The binder covers a largely helical surface of an XRE family transcriptional regulator from Anaerotruncus, where aliphatic and aromatic side chains lie among polar and acidic ones. All structures and binding outcomes described here come from computation, and none has been measured.

The target sequence is: MNRLPNKPQYNEDYKTFSEIVTQYMREKGITQAALAQKSKLSKTTISRICRDSNDKGSTYQADSAGLVMAVSVGLGLSVKEKDMLMLAAFPEQAFWNDILENHMDIDDANALLYEQGYPLLGNNNEE

The starting design, a helical minibinder of 66 residues, is: GLTPEQRRAFAARRLTPRLMILSALLDILIDDAEEGGPGAESARILIPEVEEDMRDVIRELEEVRA

In silico complex, binder last:
Amino acid sequence: MNRLPNKPQYNEDYKTFSEIVTQYMREKGITQAALAQKSKLSKTTISRICRDSNDKGSTYQADSAGLVMAVSVGLGLSVKEKDMLMLAAFPEQAFWNDILENHMDIDDANALLYEQGYPLLGNNNEE
Amino acid sequence: GLTPEQRRAFAARRLTPRLMILSALLDILIDDAEEGGPGAESARILIPEVEEDMRDVIRELEEVRA
Repeated sequence: MNRLPNKPQYNEDYKTFSEIVTQYMREKGITQAALAQKSKLSKTTISRICRDSNDKGSTYQADSAGLVMAVSVGLGLSVKEKDMLMLAAFPEQAFWNDILENHMDIDDANALLYEQGYPLLGNNNEE
Repeated sequence: GLTPEQRRAFAARRLTPRLMILSALLDILIDDAEEGGPGAESARILIPEVEEDMRDVIRELEEVRA
């Protein structure tokens, strides 16, 4: 009948990186310790990922595509599942595409990203 | 700076990452349902829920663009 618990999902980051990782862990019965072992990531890193899935308004920032790949390998994800996880890890990609399509310079791009609440590009040392 | 038209278009796009993720999930679920394995029935149950979520996101985008 149903494989997943019927939910209400309470927050607007319902398909965040951390939530997707936690969902796959639940579905596959993979513990944080097992994921750390399978991904060769530290237990501290896995713990942060899992904690952020429950912390409304706080989002774990994957610092590299390599981290996302390691988690994907550890969870045994398909290529399509890994691609979805990559989108969730770097949701600002949608705005990156728009920045290029509209030929925005770096200042206008960063004004947009700042306004939308996403990480800024380039070396943001303020003068 | 951005023109007012650019600002409106980009404000509407704050919902786009969520829509991209939902679209990717739907694609995965459709594959699962078609493969007929142990997860196929669960996928068939989830597909309309994901589609409704996507319609809600699209409705929000249309409200911002109006």

Round 1 makes the mutations Met20Asp and Ala24Phe in the binder's first helix. Neither original residue has assignable contacts, because the starting design cannot be placed reliably on the target. The variant is a far better predicted binder and becomes the current lead. Phe24 rests against target Ile20, Glu81 and Met84, while Asp20 only grazes Met84. Burial of the aromatic ring probably anchors the helix, although the two mutations are not tested separately.

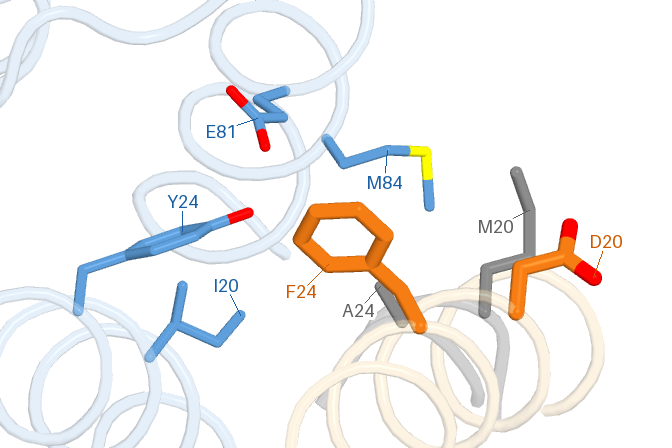
Ala24Phe and Met20Asp are shown with the old binder laid onto the new pose, old side chains in gray, new ones in orange, and target Ile20, Tyr24, Glu81 and Met84 in blue. Here and below, any dashes link polar atoms that lie close in one sampled model; the text counts only contacts that most of the models share.

Round 2 pairs Pro17Tyr in the first helix with Leu46Lys in the second. Pro17 brushes target Ala94, and Leu46 just reaches target Gln23 and Arg26. The pair is predicted to stabilize the complex greatly and is carried forward. Tyr17 lies against target Gln93 and Ala94, Lys46 forms a salt bridge with target Glu19, and binder Arg13 moves its packing from target Asp98 to Ala94. Removing a proline from a helix and adding a complementary charge could both help.

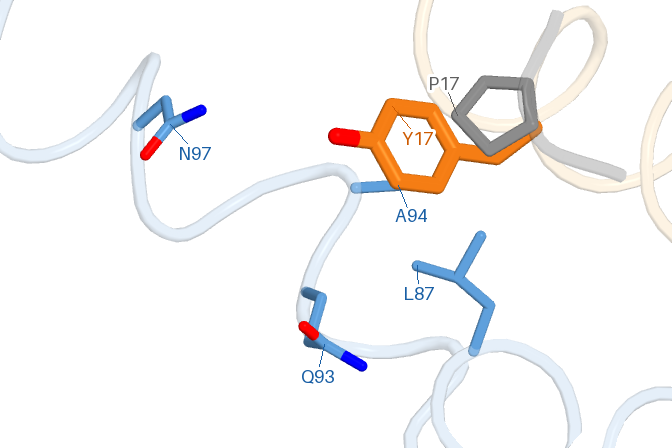
Pro17Tyr is shown with target Leu87, Gln93, Ala94 and Asn97.

Round 3 introduces Phe10Leu and Arg13His in the first helix. Phe10 sits among target Phe95, Asp98, Asn102, Met104 and Leu112, while Arg13 touches target Ala94 and pairs with the charge of Asp98. The result is expected to be a much weaker binder and is set aside. No reliable binding mode remains. Leucine may fill the site less fully than the ring, and histidine, mostly neutral, is unlikely to sustain the salt bridge.

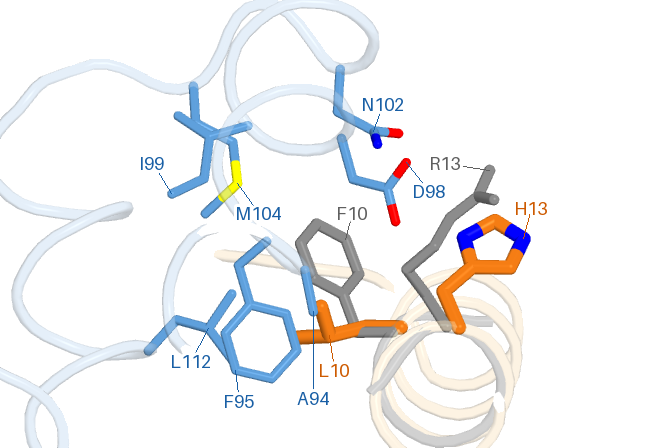
Phe10Leu and Arg13His are laid onto the earlier pose, near target Ala94, Phe95, Asp98, Met104 and Leu112.

Round 4 combines Phe10His, at the same site, with Arg14Asp. Arg14 forms a salt bridge with target Asp13 and leans on target Phe95 and Tyr118. These mutations are predicted to destabilize the complex severely and are dropped. The variant cannot be placed with confidence, plausibly because a polar ring enters a mostly hydrophobic site and a carboxylate faces another acid.

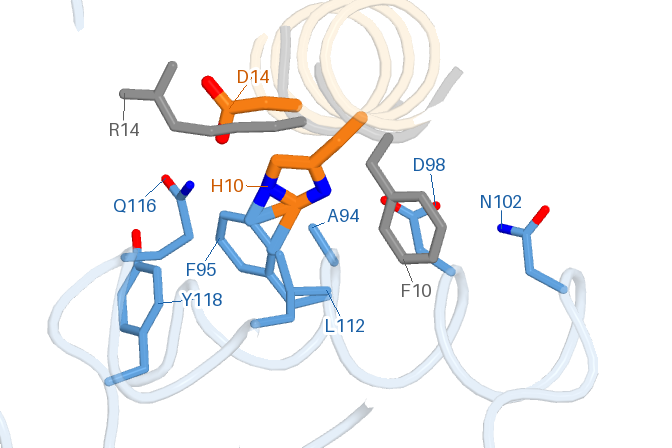
Phe10His and Arg14Asp are shown near target Phe95, Asp98, Leu112, Gln116 and Tyr118.

Round 5 tests Leu22Phe in the first helix and Gly37Asn in the loop between the helices. The original residues lightly touch target Thr16 and Glu27, respectively. This variant is a poorer predicted binder, and the current lead stands. Both new side chains remain marginal, while binder Gly39 and Ser42 lose hydrogen bonds to target Glu27 and Gln23. The loop may rearrange without its flexible glycine.

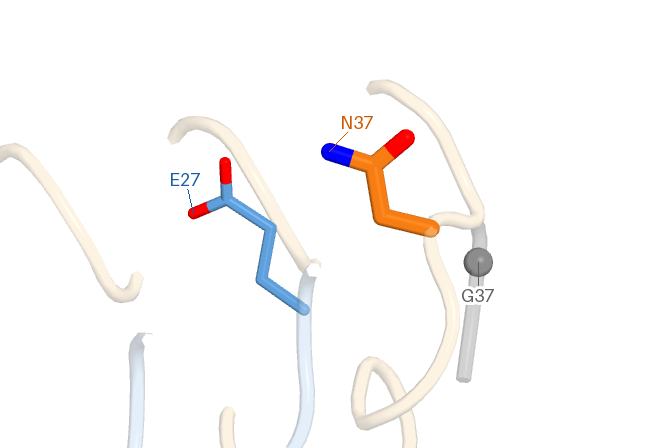
Gly37Asn is shown beside target Glu27.

Round 6 makes Phe24Leu and Gly39Tyr. Phe24 occupies the patch formed by target Ile20, Glu81 and Met84, and Gly39, at the start of the second helix, makes backbone hydrogen bonds to target Gln23 and Glu27. A much weaker binder is expected, so neither mutation is kept. The binder adopts a different pose, with Leu24 against target Asp83, Met84 and Leu87 and Tyr39 lacking a consistent partner. Either loss of the ring at position 24 or bulk at position 39 could displace it.

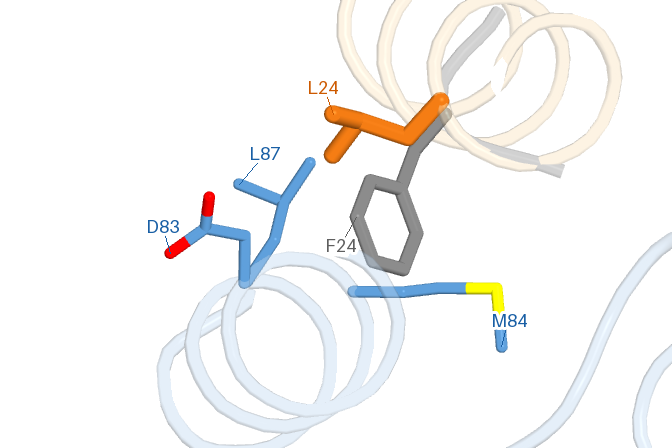
Phe24Leu is shown with target Asp83, Met84 and Leu87, the old binder laid onto the new pose.

Round 7 applies Phe10Met and Arg13Ile to the ring beside target Phe95 and the arginine paired with target Asp98. The variant is a far poorer predicted binder and is discarded. Its position on the target is uncertain. Methionine is hydrophobic but may lack the flat, rigid shape that suits this site, although the effect of Ile13 cannot be separated out.

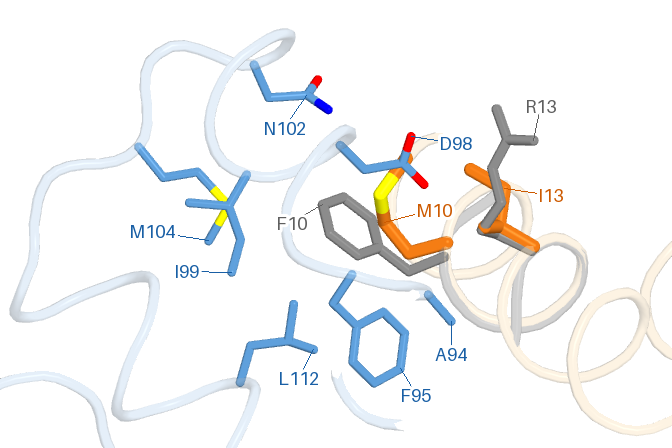
Phe10Met and Arg13Ile are laid onto the earlier pose, near target Ala94, Phe95, Asp98, Met104 and Leu112.

In round 8, Phe24Glu replaces the ring against target Ile20 and Met84, and Gly39Met replaces the glycine bonded to target Gln23 and Glu27. Together they are predicted to destabilize the complex strongly, leaving the current lead in place. No dependable pose emerges. Glutamate would bring charge to a hydrophobic patch beside target Glu81, and methionine may obstruct the close approach of the backbone.

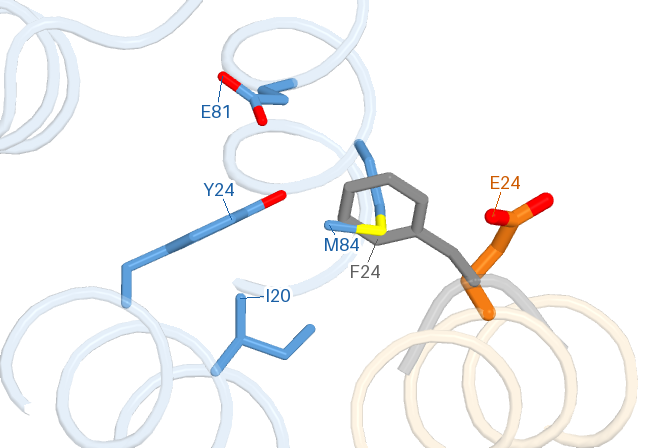
Phe24Glu is shown with target Ile20, Tyr24, Glu81 and Met84.

Round 9 introduces Leu29Ile and Lys46Ala. Leu29, in the first helix, rests on target Gln23, and Lys46 pairs with target Glu19. The design is expected to be a far weaker binder and is not retained. It has no well-defined binding mode. Alanine cannot form the salt bridge, and the β-branched isoleucine may suit the helix less well than leucine.

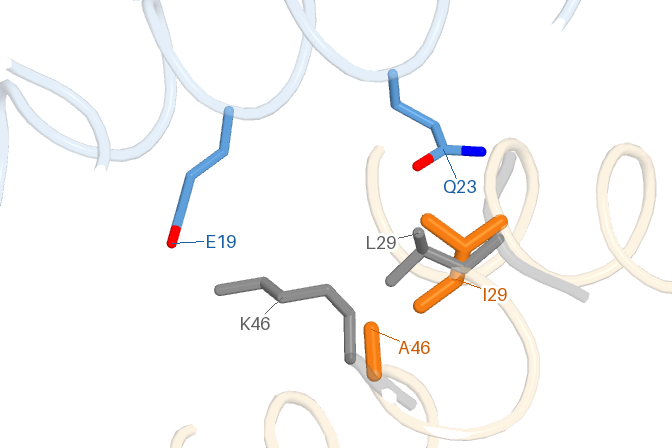
Leu29Ile and Lys46Ala are laid onto the earlier pose, beside target Glu19 and Gln23.

Round 10 tests Arg18Lys and Leu29Arg in the first helix. Arg18 lies along target Asp13, forms a salt bridge with it and hydrogen-bonds to target Thr16, while Leu29 contacts target Gln23. The outcome is a poorer predicted binder, which is set aside. Lys18 pairs with target Glu12 and Asp13 but misses Thr16, and Arg29 engages target Glu19 and Gln23. Binder Pro38 loses its packing and Gly39 its backbone hydrogen bonds, suggesting that added salt bridges do not make up for a looser fit.

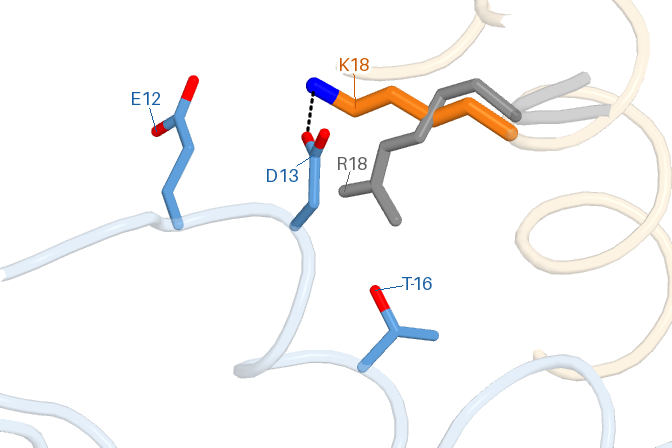
Arg18Lys is shown with target Glu12, Asp13 and Thr16.

Round 11 combines Arg18Thr with the loop mutation Pro38Val. Arg18 holds target Asp13 and Thr16, and Pro38 sits against target Glu27. The pair is predicted to destabilize the complex greatly and is dropped. Val38 still meets Glu27, but Thr18 makes no lasting contact and binder Gly39 loses its bond to Glu27. Threonine is probably too short to replace arginine, and it lacks the charge.

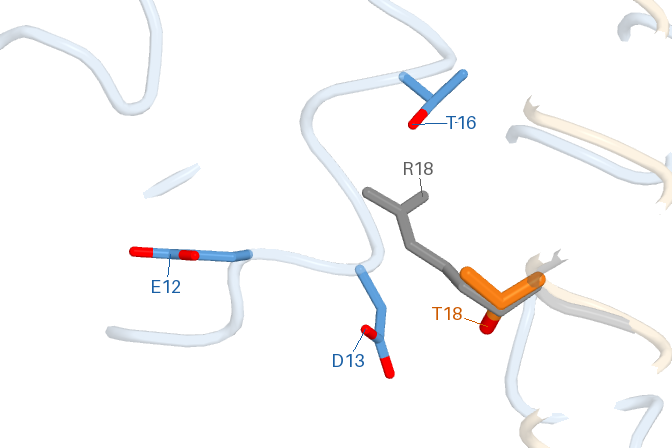
Arg18Thr is shown with target Glu12, Asp13 and Thr16.

Round 12 makes Leu22Glu, where leucine skims target Thr16, and Gly39Val, where the backbone bonds to target Gln23 and Glu27. This design is expected to be a much weaker binder, and the current lead is unchanged. Glu22 stays peripheral, and Val39 touches target Arg26 in place of the backbone bonds. Binder Arg18 gains a salt bridge to target Glu12 but loses its hydrogen bond to Thr16. As with tyrosine and methionine, a side chain at position 39 may hold the helix away from the target.

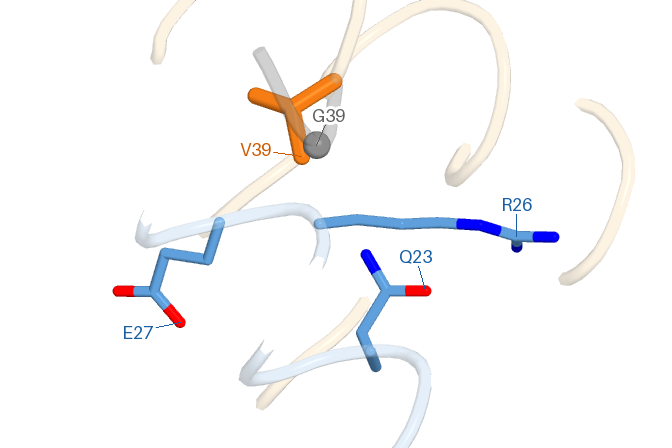
Gly39Val is shown with target Gln23, Arg26 and Glu27.

Round 13 introduces Arg7Lys and Arg13Val in the first helix. The arginines form salt bridges with target Glu115 and Asp98, respectively, and Arg13 also touches target Ala94. Predicted binding is essentially unchanged, and the current lead is retained. Lys7 preserves its salt bridge, whereas Val13 keeps only the Ala94 contact. The bridge to Asp98 thus appears dispensable, which points to the loss of Phe10 as the likelier cause in rounds 3 and 7.

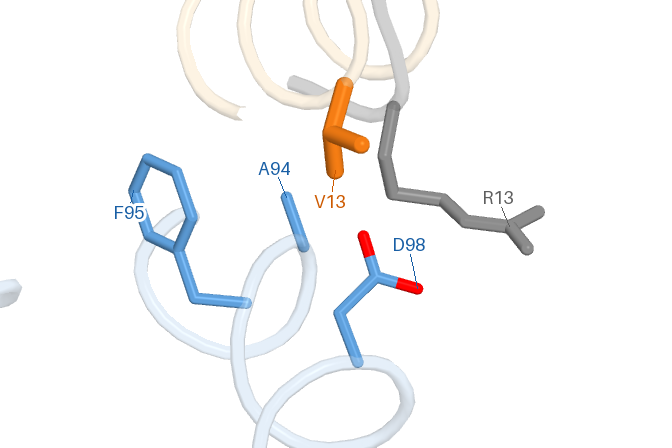
Arg13Val is shown with target Ala94, Phe95 and Asp98.

Round 14 tests Gln6Thr and Pro38Trp. Gln6, early in the first helix, hydrogen-bonds to target Asn102, and Pro38 rests on target Glu27. The variant is a much poorer predicted binder and is discarded. Thr6 only grazes target Met104 and Leu112, Trp38 scarcely reaches target Arg26, and binder Gly39 loses its bond to Glu27. Proline may be shaping the loop so that this bond can form.

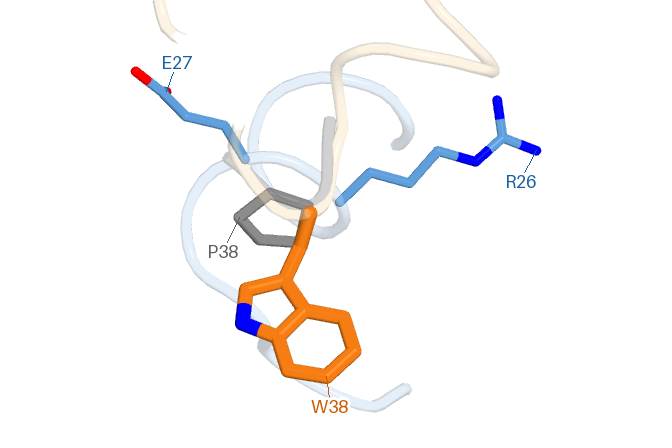
Pro38Trp is shown with target Arg26 and Glu27.

Round 15 applies Phe24Val and Lys46Ser to the ring on target Ile20, Glu81 and Met84 and the lysine paired with target Glu19. They are predicted to destabilize the complex severely and are not kept. The pose shifts, with Val24 reaching only Met84 and Ser46 brushing target Gln23. Both side chains seem too short to replace the original interactions.

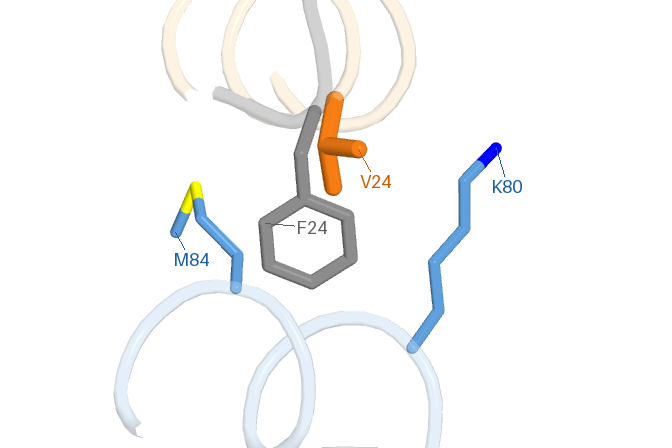
Phe24Val is shown with target Lys80 and Met84, the old binder laid onto the new pose.

Round 16 makes Tyr17His and Phe24Trp. Tyr17 contacts target Gln93 and Ala94, and Phe24 spans target Ile20, Glu81 and Met84. A weaker binder is expected, so the current lead stands. His17 meets target Leu87, Pro91 and Ala94, while Trp24 lies on Met84 and Leu87 and gives up Ile20 and Glu81. The indole may be too large to sit where the phenyl ring does.

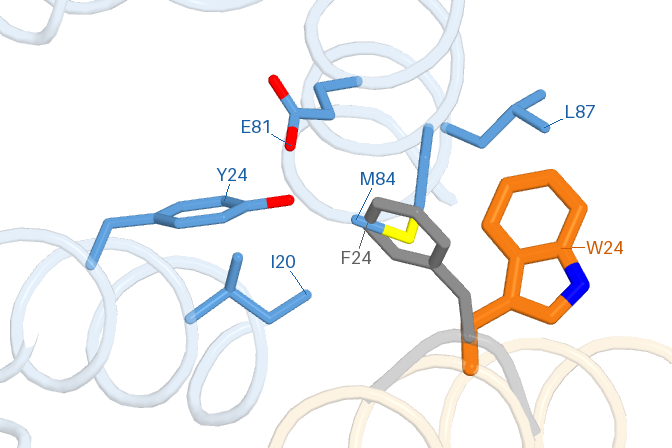
Phe24Trp is shown with target Ile20, Tyr24, Glu81, Met84 and Leu87.

Round 17 combines Gln6Met with Tyr17Val. Gln6 hydrogen-bonds to target Asn102, and Tyr17 lies against target Gln93 and Ala94. The variant is a better predicted binder and becomes the current lead. Met6 settles on target Met104 and Val17 on target Leu87. Binder Phe10 and Arg13 gain packing against target Ile99 and Phe95, respectively, and binder Leu2 trades target Met104 for Asp108. Closer hydrophobic packing is a plausible reason, though neither mutation can be credited alone.

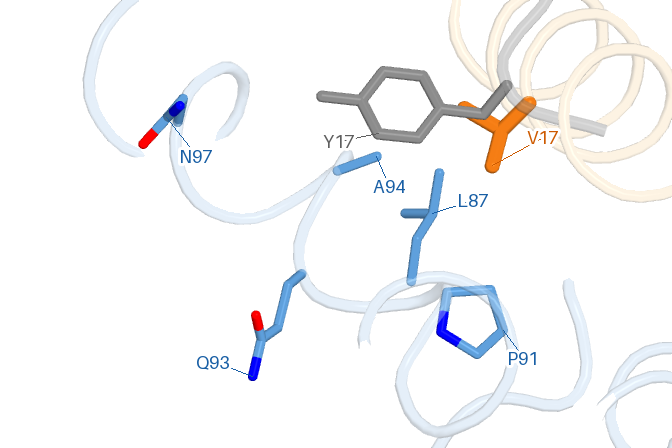
Tyr17Val is shown with target Leu87, Pro91, Gln93, Ala94 and Asn97.

The best design overall is that of round 17, which carries Gln6Met, Pro17Val, Met20Asp, Ala24Phe and Leu46Lys. It is a far better predicted binder than the starting design, and its interface is modelled with confidence.

Its sequence is: GLTPEMRRAFAARRLTVRLDILSFLLDILIDDAEEGGPGAESARIKIPEVEEDMRDVIRELEEVRA

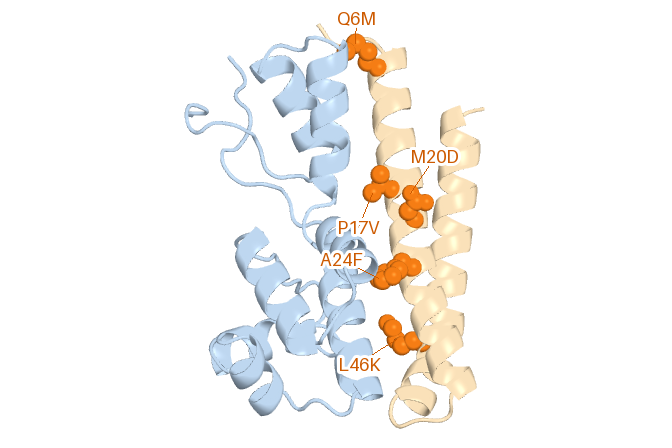
The whole final complex is shown with the target in pale blue, the binder in pale orange and the side chains that differ from the start as orange spheres.

Against this target, the predictions favor two phenylalanine anchors on the binder's first helix: Phe10 among target Phe95, Ile99, Met104 and Leu112, and Phe24 against target Ile20, Glu81 and Met84. Nonpolar residues such as Met6 and Val17 extend this packing. Positive side chains are favored opposite the target's acids, with binder Arg14 and Arg18 at Asp13 and binder Lys46 at Glu19. Position 7 appears to accept lysine as well as arginine, and position 13 tolerates valine. Where the helices join, Pro38 and Gly39 seem to let the backbone approach target Gln23 and Glu27.

The predictions disfavor aliphatic or polar replacements for either anchor, tryptophan at position 24, short or acidic residues in place of the basic ones at positions 14, 18 and 46, and added bulk at positions 37 to 39. Because every round changes a pair of residues, each of these single-position preferences remains an inference.